User: Which surface of the target, a barstar family protein from Clostridium, does this 93-residue minibinder cover?

Target: MKELNTISYFDIDDFEIVISQIQDMGYKVYYINGKETTTIEELFLWIKNEFPLDPPLSGNVNFDAFVDSLWGGLDNKNDEKVAIVWKYTNELIKGDKYRFEKFLKCIKEVAKTLTMEEYGINKPVILKMLLFDNGELFLS

Starting binder: MLKLYPDEYELDGKKKISFRLKENGKIIASTIMDEDGVVHVLGKDPKKLVEALEKRPEFREYAEVLKEVVSKYPPEEGKKEYELVVDLRELKR

Computed backbone of the complex, before any changes:
């Protein structure tokens, strides 16, 4: 697999081969199941339960707290390569594209600062996000 | 050992400043303040974060804001950690 951008988009039909490739590259994977996160409220509850957040969060929708706590959670783990894999992204996009895009901006901010020593990292962490779906809504 | 880490970023067109306080490599408190006066307080020991900010002349205004917020809004009942959002424009009404 070639070098990944921080945010990468894939056709859902390629899911199994792409996941196998990133795991072979040594990435620790955290999943978002888009069929269970069709609203931003459901997404934040998913994140509360499934993502490494430090400090822990309540699941309330709060993008700034998410940026801070995801950063802390990943910085405190041993993994140096991390991938967030989001399957069925259209389920949120079709109802709340604005906040879907805001969430992607949060991931970009965390990914940027997890590699910069001036931000007090314990060690560099490469963070990537892989999005899987299809159709015009996904690619627009 | 306590170390203070400022970070400036932009989210949704709004400029923000955050301060993270680490104790022995682990975050024990953080705050995020935006240009509209919204303040987030996270973690178990924001009073130590206030003290760390007060030691830096360039951050004393932020320390005063955080101190006021923490003094007016105790942790929720049964919780030892903050997860607080306050709009300072509404606080002054």

Model: The binder's strands lie across target helices carrying acidic Asp64, Asp68, Asp75 and Glu109, aromatic Trp71 and basic Lys102, and reach the loops around Pro56 and Tyr119. All structures here are modeled, so every effect on binding is a prediction, not a measurement.

User: Binder Leu42 packs against target Ala65 and Asp68. What does L42N do?

Model: It is predicted to bind worse, with no reliable placement on the target. A polar amide probably replaces leucine's nonpolar packing poorly.

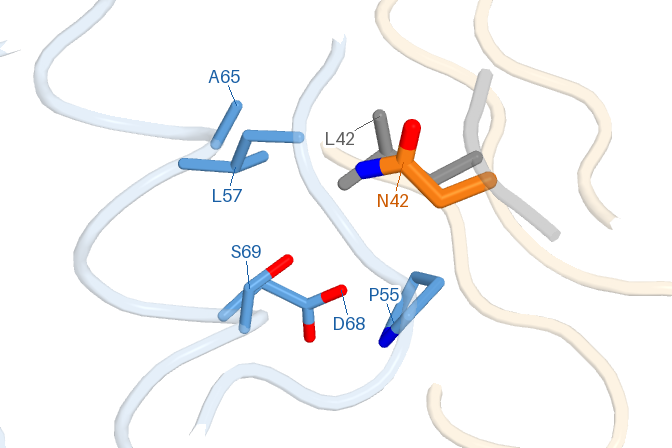
L42N near target Ala65 and Asp68, with the old side chain gray, the new one orange and target residues blue. Dashes in these pictures mark polar contacts in a single prediction; the description keeps to bonds found in a majority of the models.

User: In a binder loop, Asp12 hydrogen-bonds to target Tyr98 and forms a salt bridge with Lys102. What about D12E?

Model: Computed binding goes down sharply, and the binder's position becomes uncertain. The charge is the same, so the longer reach may be at fault.

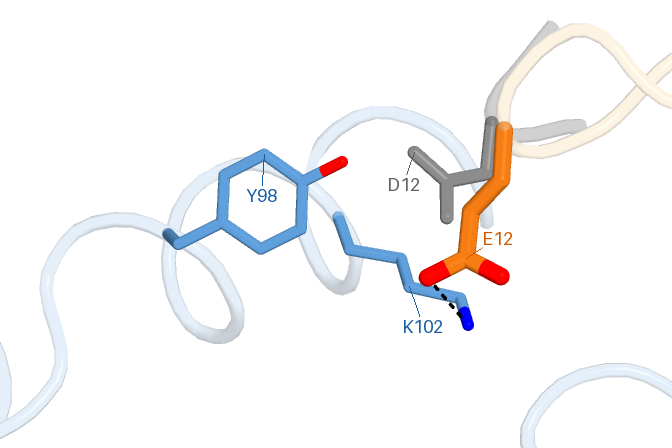
D12E beside target Tyr98 and Lys102.

User: Binder His40 hydrogen-bonds to target Asn62 and rests on Asp64. How does H40N fare?

Model: It ranks far better and becomes the working design. Asn40 keeps the hydrogen bond and leaves Asp64, while binder Tyr9 loses its bond to that aspartate. A compact polar group may fit more easily, though the contacts alone don't explain the gain.

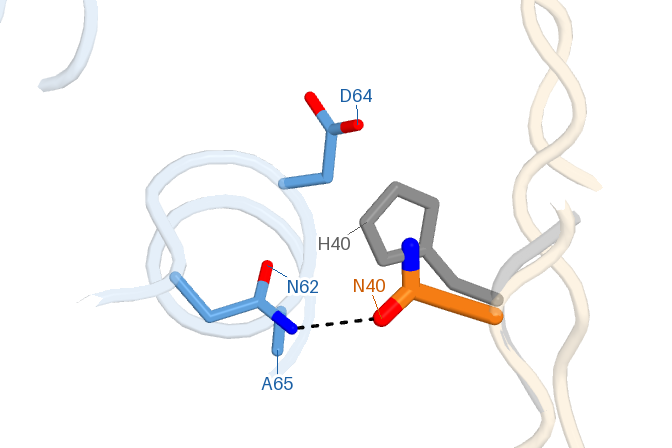
H40N with target Asn62, Asp64 and Ala65.

User: And K16R/I27V? Binder Lys16 pairs with target Asp64, and binder Ile27 lies against target Trp71.

Model: Predicted binding is improved, and both substitutions carry forward. Arg16 retains the salt bridge and Val27 the packing, while binder Tyr9 regains its bond to target Asp64 and touches Val67. Arginine suits a carboxylate partner, but neither substitution can be credited alone.

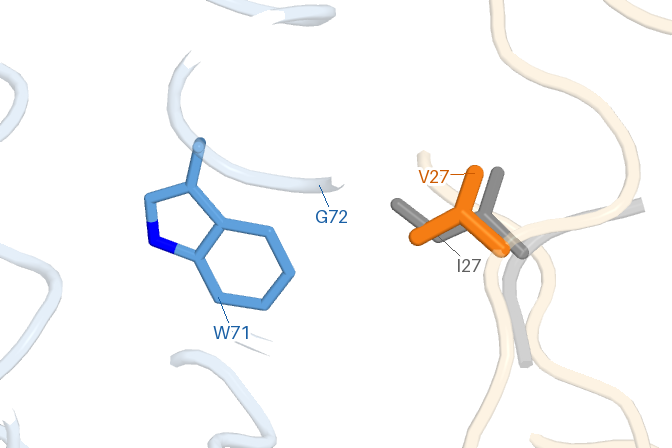
I27V next to target Trp71 and Gly72.

User: In the working design, Lys26 forms a salt bridge with target Asp54, and Ser30 hydrogen-bonds to target Asp68. What comes of K26H/S30W?

Model: The predicted effect is strongly negative. His26 bonds to target Asn76 instead, Trp30 merely packs on Asp68, and binder Val27 leaves target Trp71. Lost charge pairing or added bulk could be responsible.

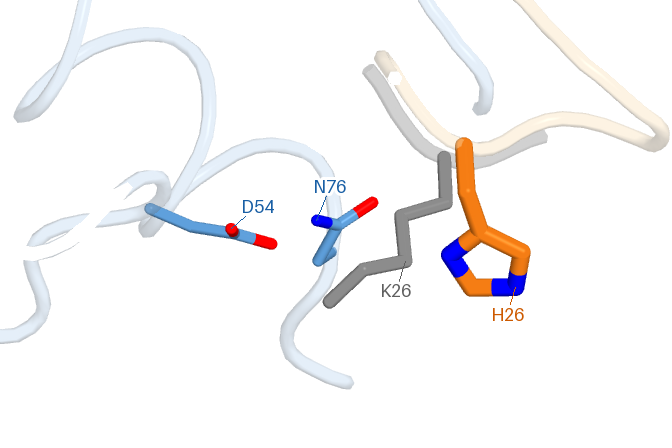
K26H with target Asp54 and Asn76.

User: D12N/L42M changes the binder aspartate at target Tyr98 and Lys102, and the leucine on target Ala65. How does it rank?

Model: It ranks worse. Asn12 still touches Lys102 but loses the salt bridge and hydrogen bond, while Met42 reaches target Pro55 and Asp68 as well as Ala65. The two effects can't be separated.

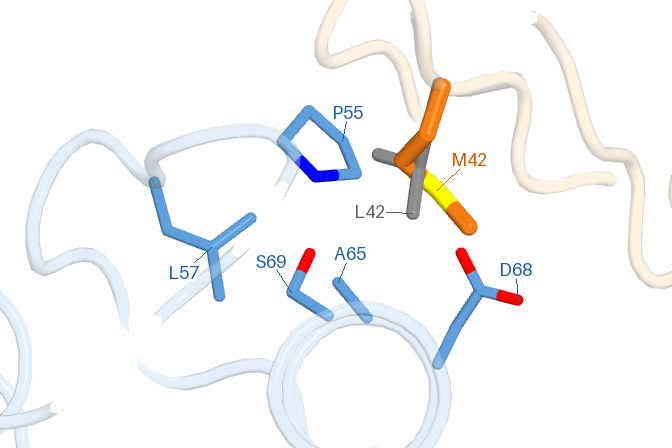
L42M near target Pro55, Ala65 and Asp68.

User: Binder Pro6 grazes target Tyr119, while binder Lys22 pairs with target Asp75 and hydrogen-bonds to Asn122 and the Gly120 backbone. What about P6I/K22R?

Model: This variant is predicted to bind worse. Ile6 remains marginal, and Arg22 keeps those partners and adds packing on target Trp71. Binder Gly25 loses its backbone bond to Asn122, which may contribute, but the cause is unclear.

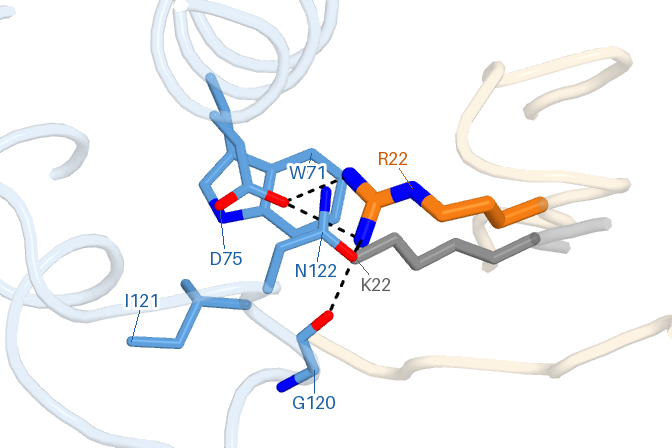
K22R among target Trp71, Asp75, Gly120 and Asn122.

User: Binder Asp7 packs on target Tyr119, close to Glu109. What happens with D7R?

Model: Computed binding goes up, and Arg7 joins the working design. It forms a salt bridge with target Glu109, hydrogen-bonds to Tyr119 and packs on Thr113. Turning repulsion into attraction probably outweighs the positive charge of target Lys112 nearby.

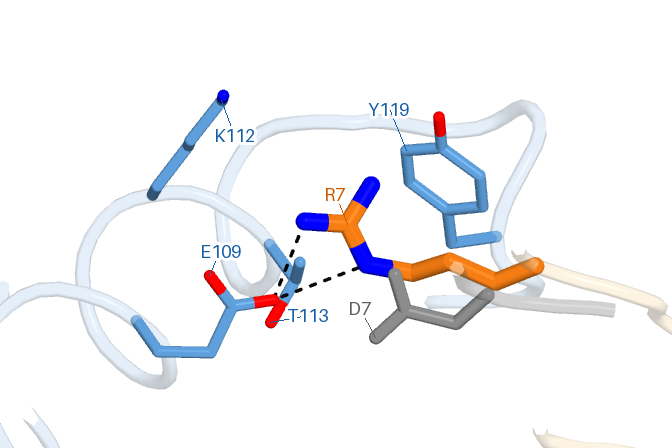
D7R with target Glu109, Lys112, Thr113 and Tyr119.

User: Binder Arg20 pairs with target Asp68 and leans on Trp71. How does R20E do?

Model: Predicted binding is greatly reduced, and no dependable complex emerges. Glutamate would face a like charge at Asp68, which is the likely reason.

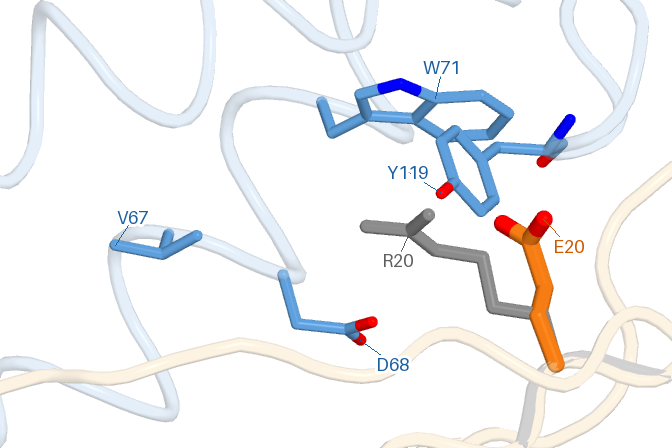
R20E overlaid on the earlier design's pose, near target Asp68 and Trp71.

User: What about S30K, at the binder serine that hydrogen-bonds to target Asp68?

Model: It ranks far worse, even though Lys30 forms a salt bridge with target Asp68 and reaches Pro55 and the Asp54 backbone. Binder Tyr9, Leu11 and Leu42 all lose some packing. As may be true of tryptophan here, a large side chain seems to disturb the surrounding fit.

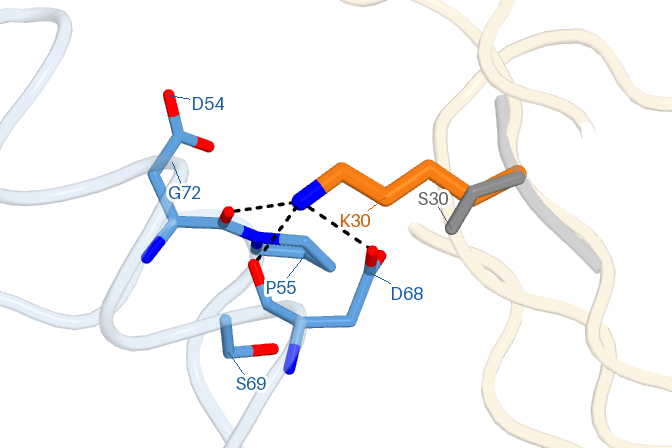
S30K near target Asp54, Pro55 and Asp68.

User: Binder Tyr5 rests on target Tyr119 and Gly120. What does Y5F change?

Model: Predicted binding is essentially unchanged, and the working design keeps tyrosine. Phe5 packs against the same residues, suggesting the hydroxyl adds little.

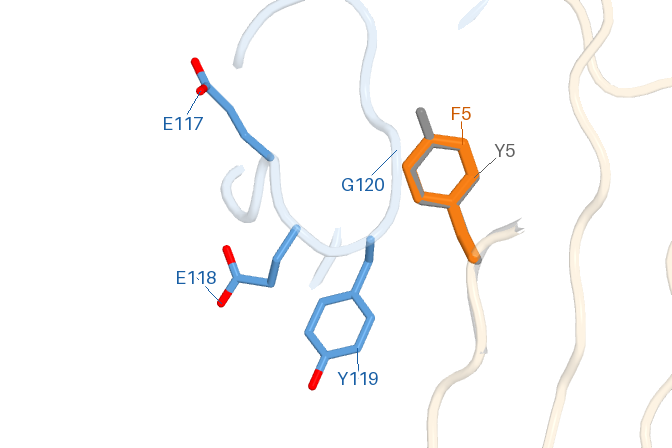
Y5F beside target Tyr119 and Gly120.

User: The backbone of binder Gly25, in a loop, hydrogen-bonds to target Asn122. And with G25N?

Model: The variant ranks about the same and isn't adopted. The bond survives, probably because it needs no particular side chain, though binder Lys26 loses its salt bridge to target Asp54.

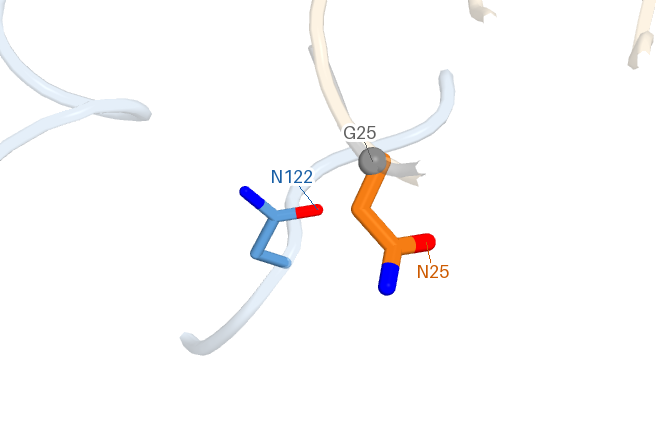
G25N next to target Asn122.

User: What does L42F do, where binder leucine meets target Ala65 and Asp68?

Model: It is predicted to bind much worse. Phe42 keeps both contacts and adds target Pro55, but binder Ile32 leaves target Asp68, and binder Glu83 loses a hydrogen bond to target Ser58. The ring may be too bulky. With the asparagine and methionine variants also behind, leucine's size and shape appear to suit this spot.

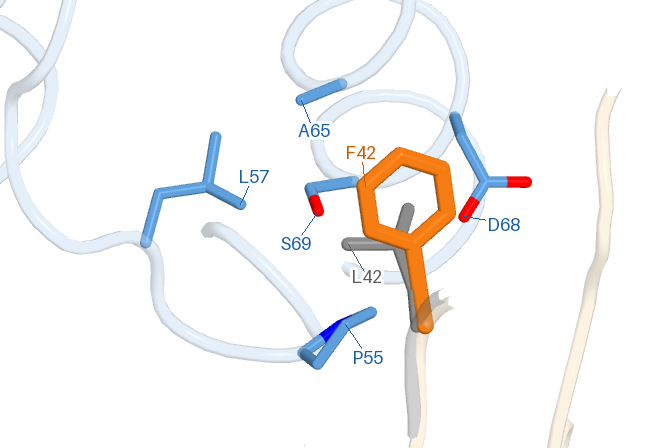
L42F among target Pro55, Ala65 and Asp68.

User: Binder Lys26 sits in a strand, paired with target Asp54. How does K26P fare?

Model: Computed binding goes down steeply, leaving the docking in doubt. The glycine-to-asparagine variant loses that salt bridge at little cost, so the likelier problem is proline, which lacks a backbone NH and can distort a strand.

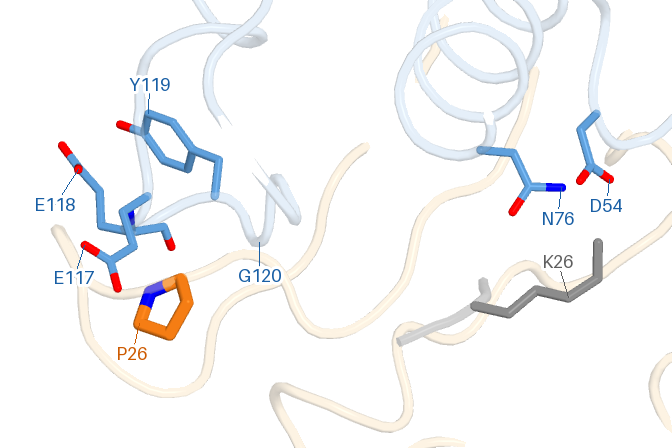
K26P superimposed on the earlier design's pose, with target Asp54 and Asn76.

User: Binder Asn40 hydrogen-bonds to target Asn62. What about N40A?

Model: The predicted effect is negative, and large. Ala40 only brushes target Asn62 and Ala65. Taken with histidine, this suggests the position needs both compactness and a hydrogen bond.

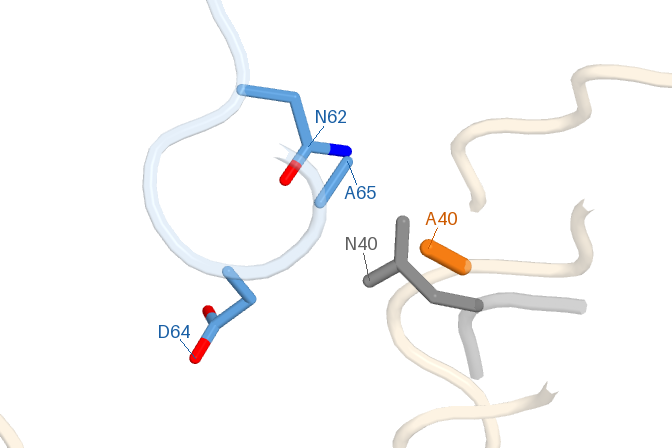
N40A near target Asn62 and Ala65.

User: Binder Asp12 hydrogen-bonds to target Tyr98 and now pairs with both Lys102 and Lys105. What does D12L do?

Model: The predicted effect is roughly neutral, so aspartate stays. Leu12 packs on target Phe63 and both lysines, perhaps making up for the lost polar contacts. Charge is therefore not essential here, and glutamate's poor showing may reflect its length.

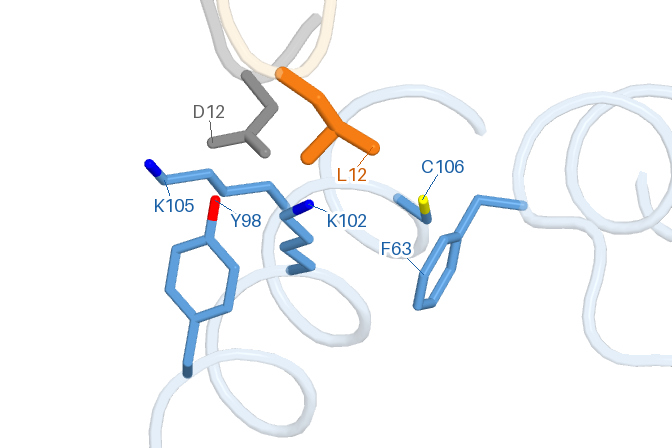
D12L with target Phe63, Tyr98, Lys102 and Lys105.

User: Which design is best overall?

Model: The one carrying D7R/K16R/I27V/H40N. It is predicted to bind far better than the start, with a confidently modeled interface.

Final binder: MLKLYPREYELDGKKRISFRLKENGKVIASTIMDEDGVVNVLGKDPKKLVEALEKRPEFREYAEVLKEVVSKYPPEEGKKEYELVVDLRELKR

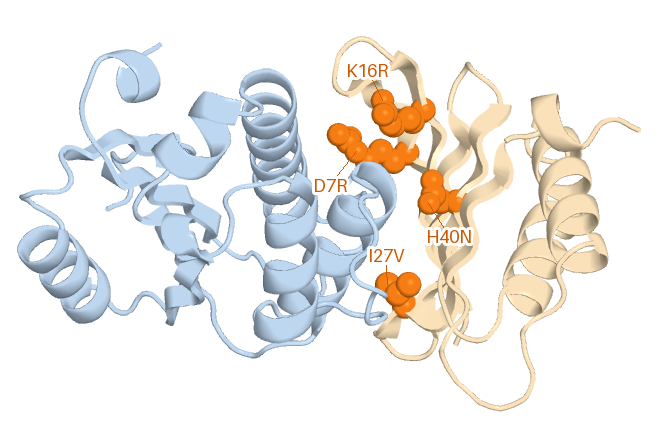
The final complex, with the target pale blue, the binder pale orange and side chains that differ from the start as orange spheres.

User: What does this target want from a binder?

Model: The predictions favor positive side chains facing its acidic residues, with the clearest evidence for binder Arg7 at target Glu109 and binder Arg20 at target Asp68. Binder Arg16, Lys22 and Lys26 continue the pattern at target Asp64, Asp75 and Asp54, respectively.

They also favor a close fit around the target's Asn62 to Asp68 stretch: a compact hydrogen-bonding asparagine at binder position 40, a small serine at 30 and leucine at 42. There is more latitude at binder position 5 (tyrosine or phenylalanine), 25 (glycine or asparagine) and 12 (aspartate or leucine).

On the binder, they argue against glutamate at 12 or 20, large side chains at 30, asparagine or phenylalanine at 42, alanine at 40 and proline at 26. An extra contact, even a salt bridge, may not help if it unsettles the packing around it.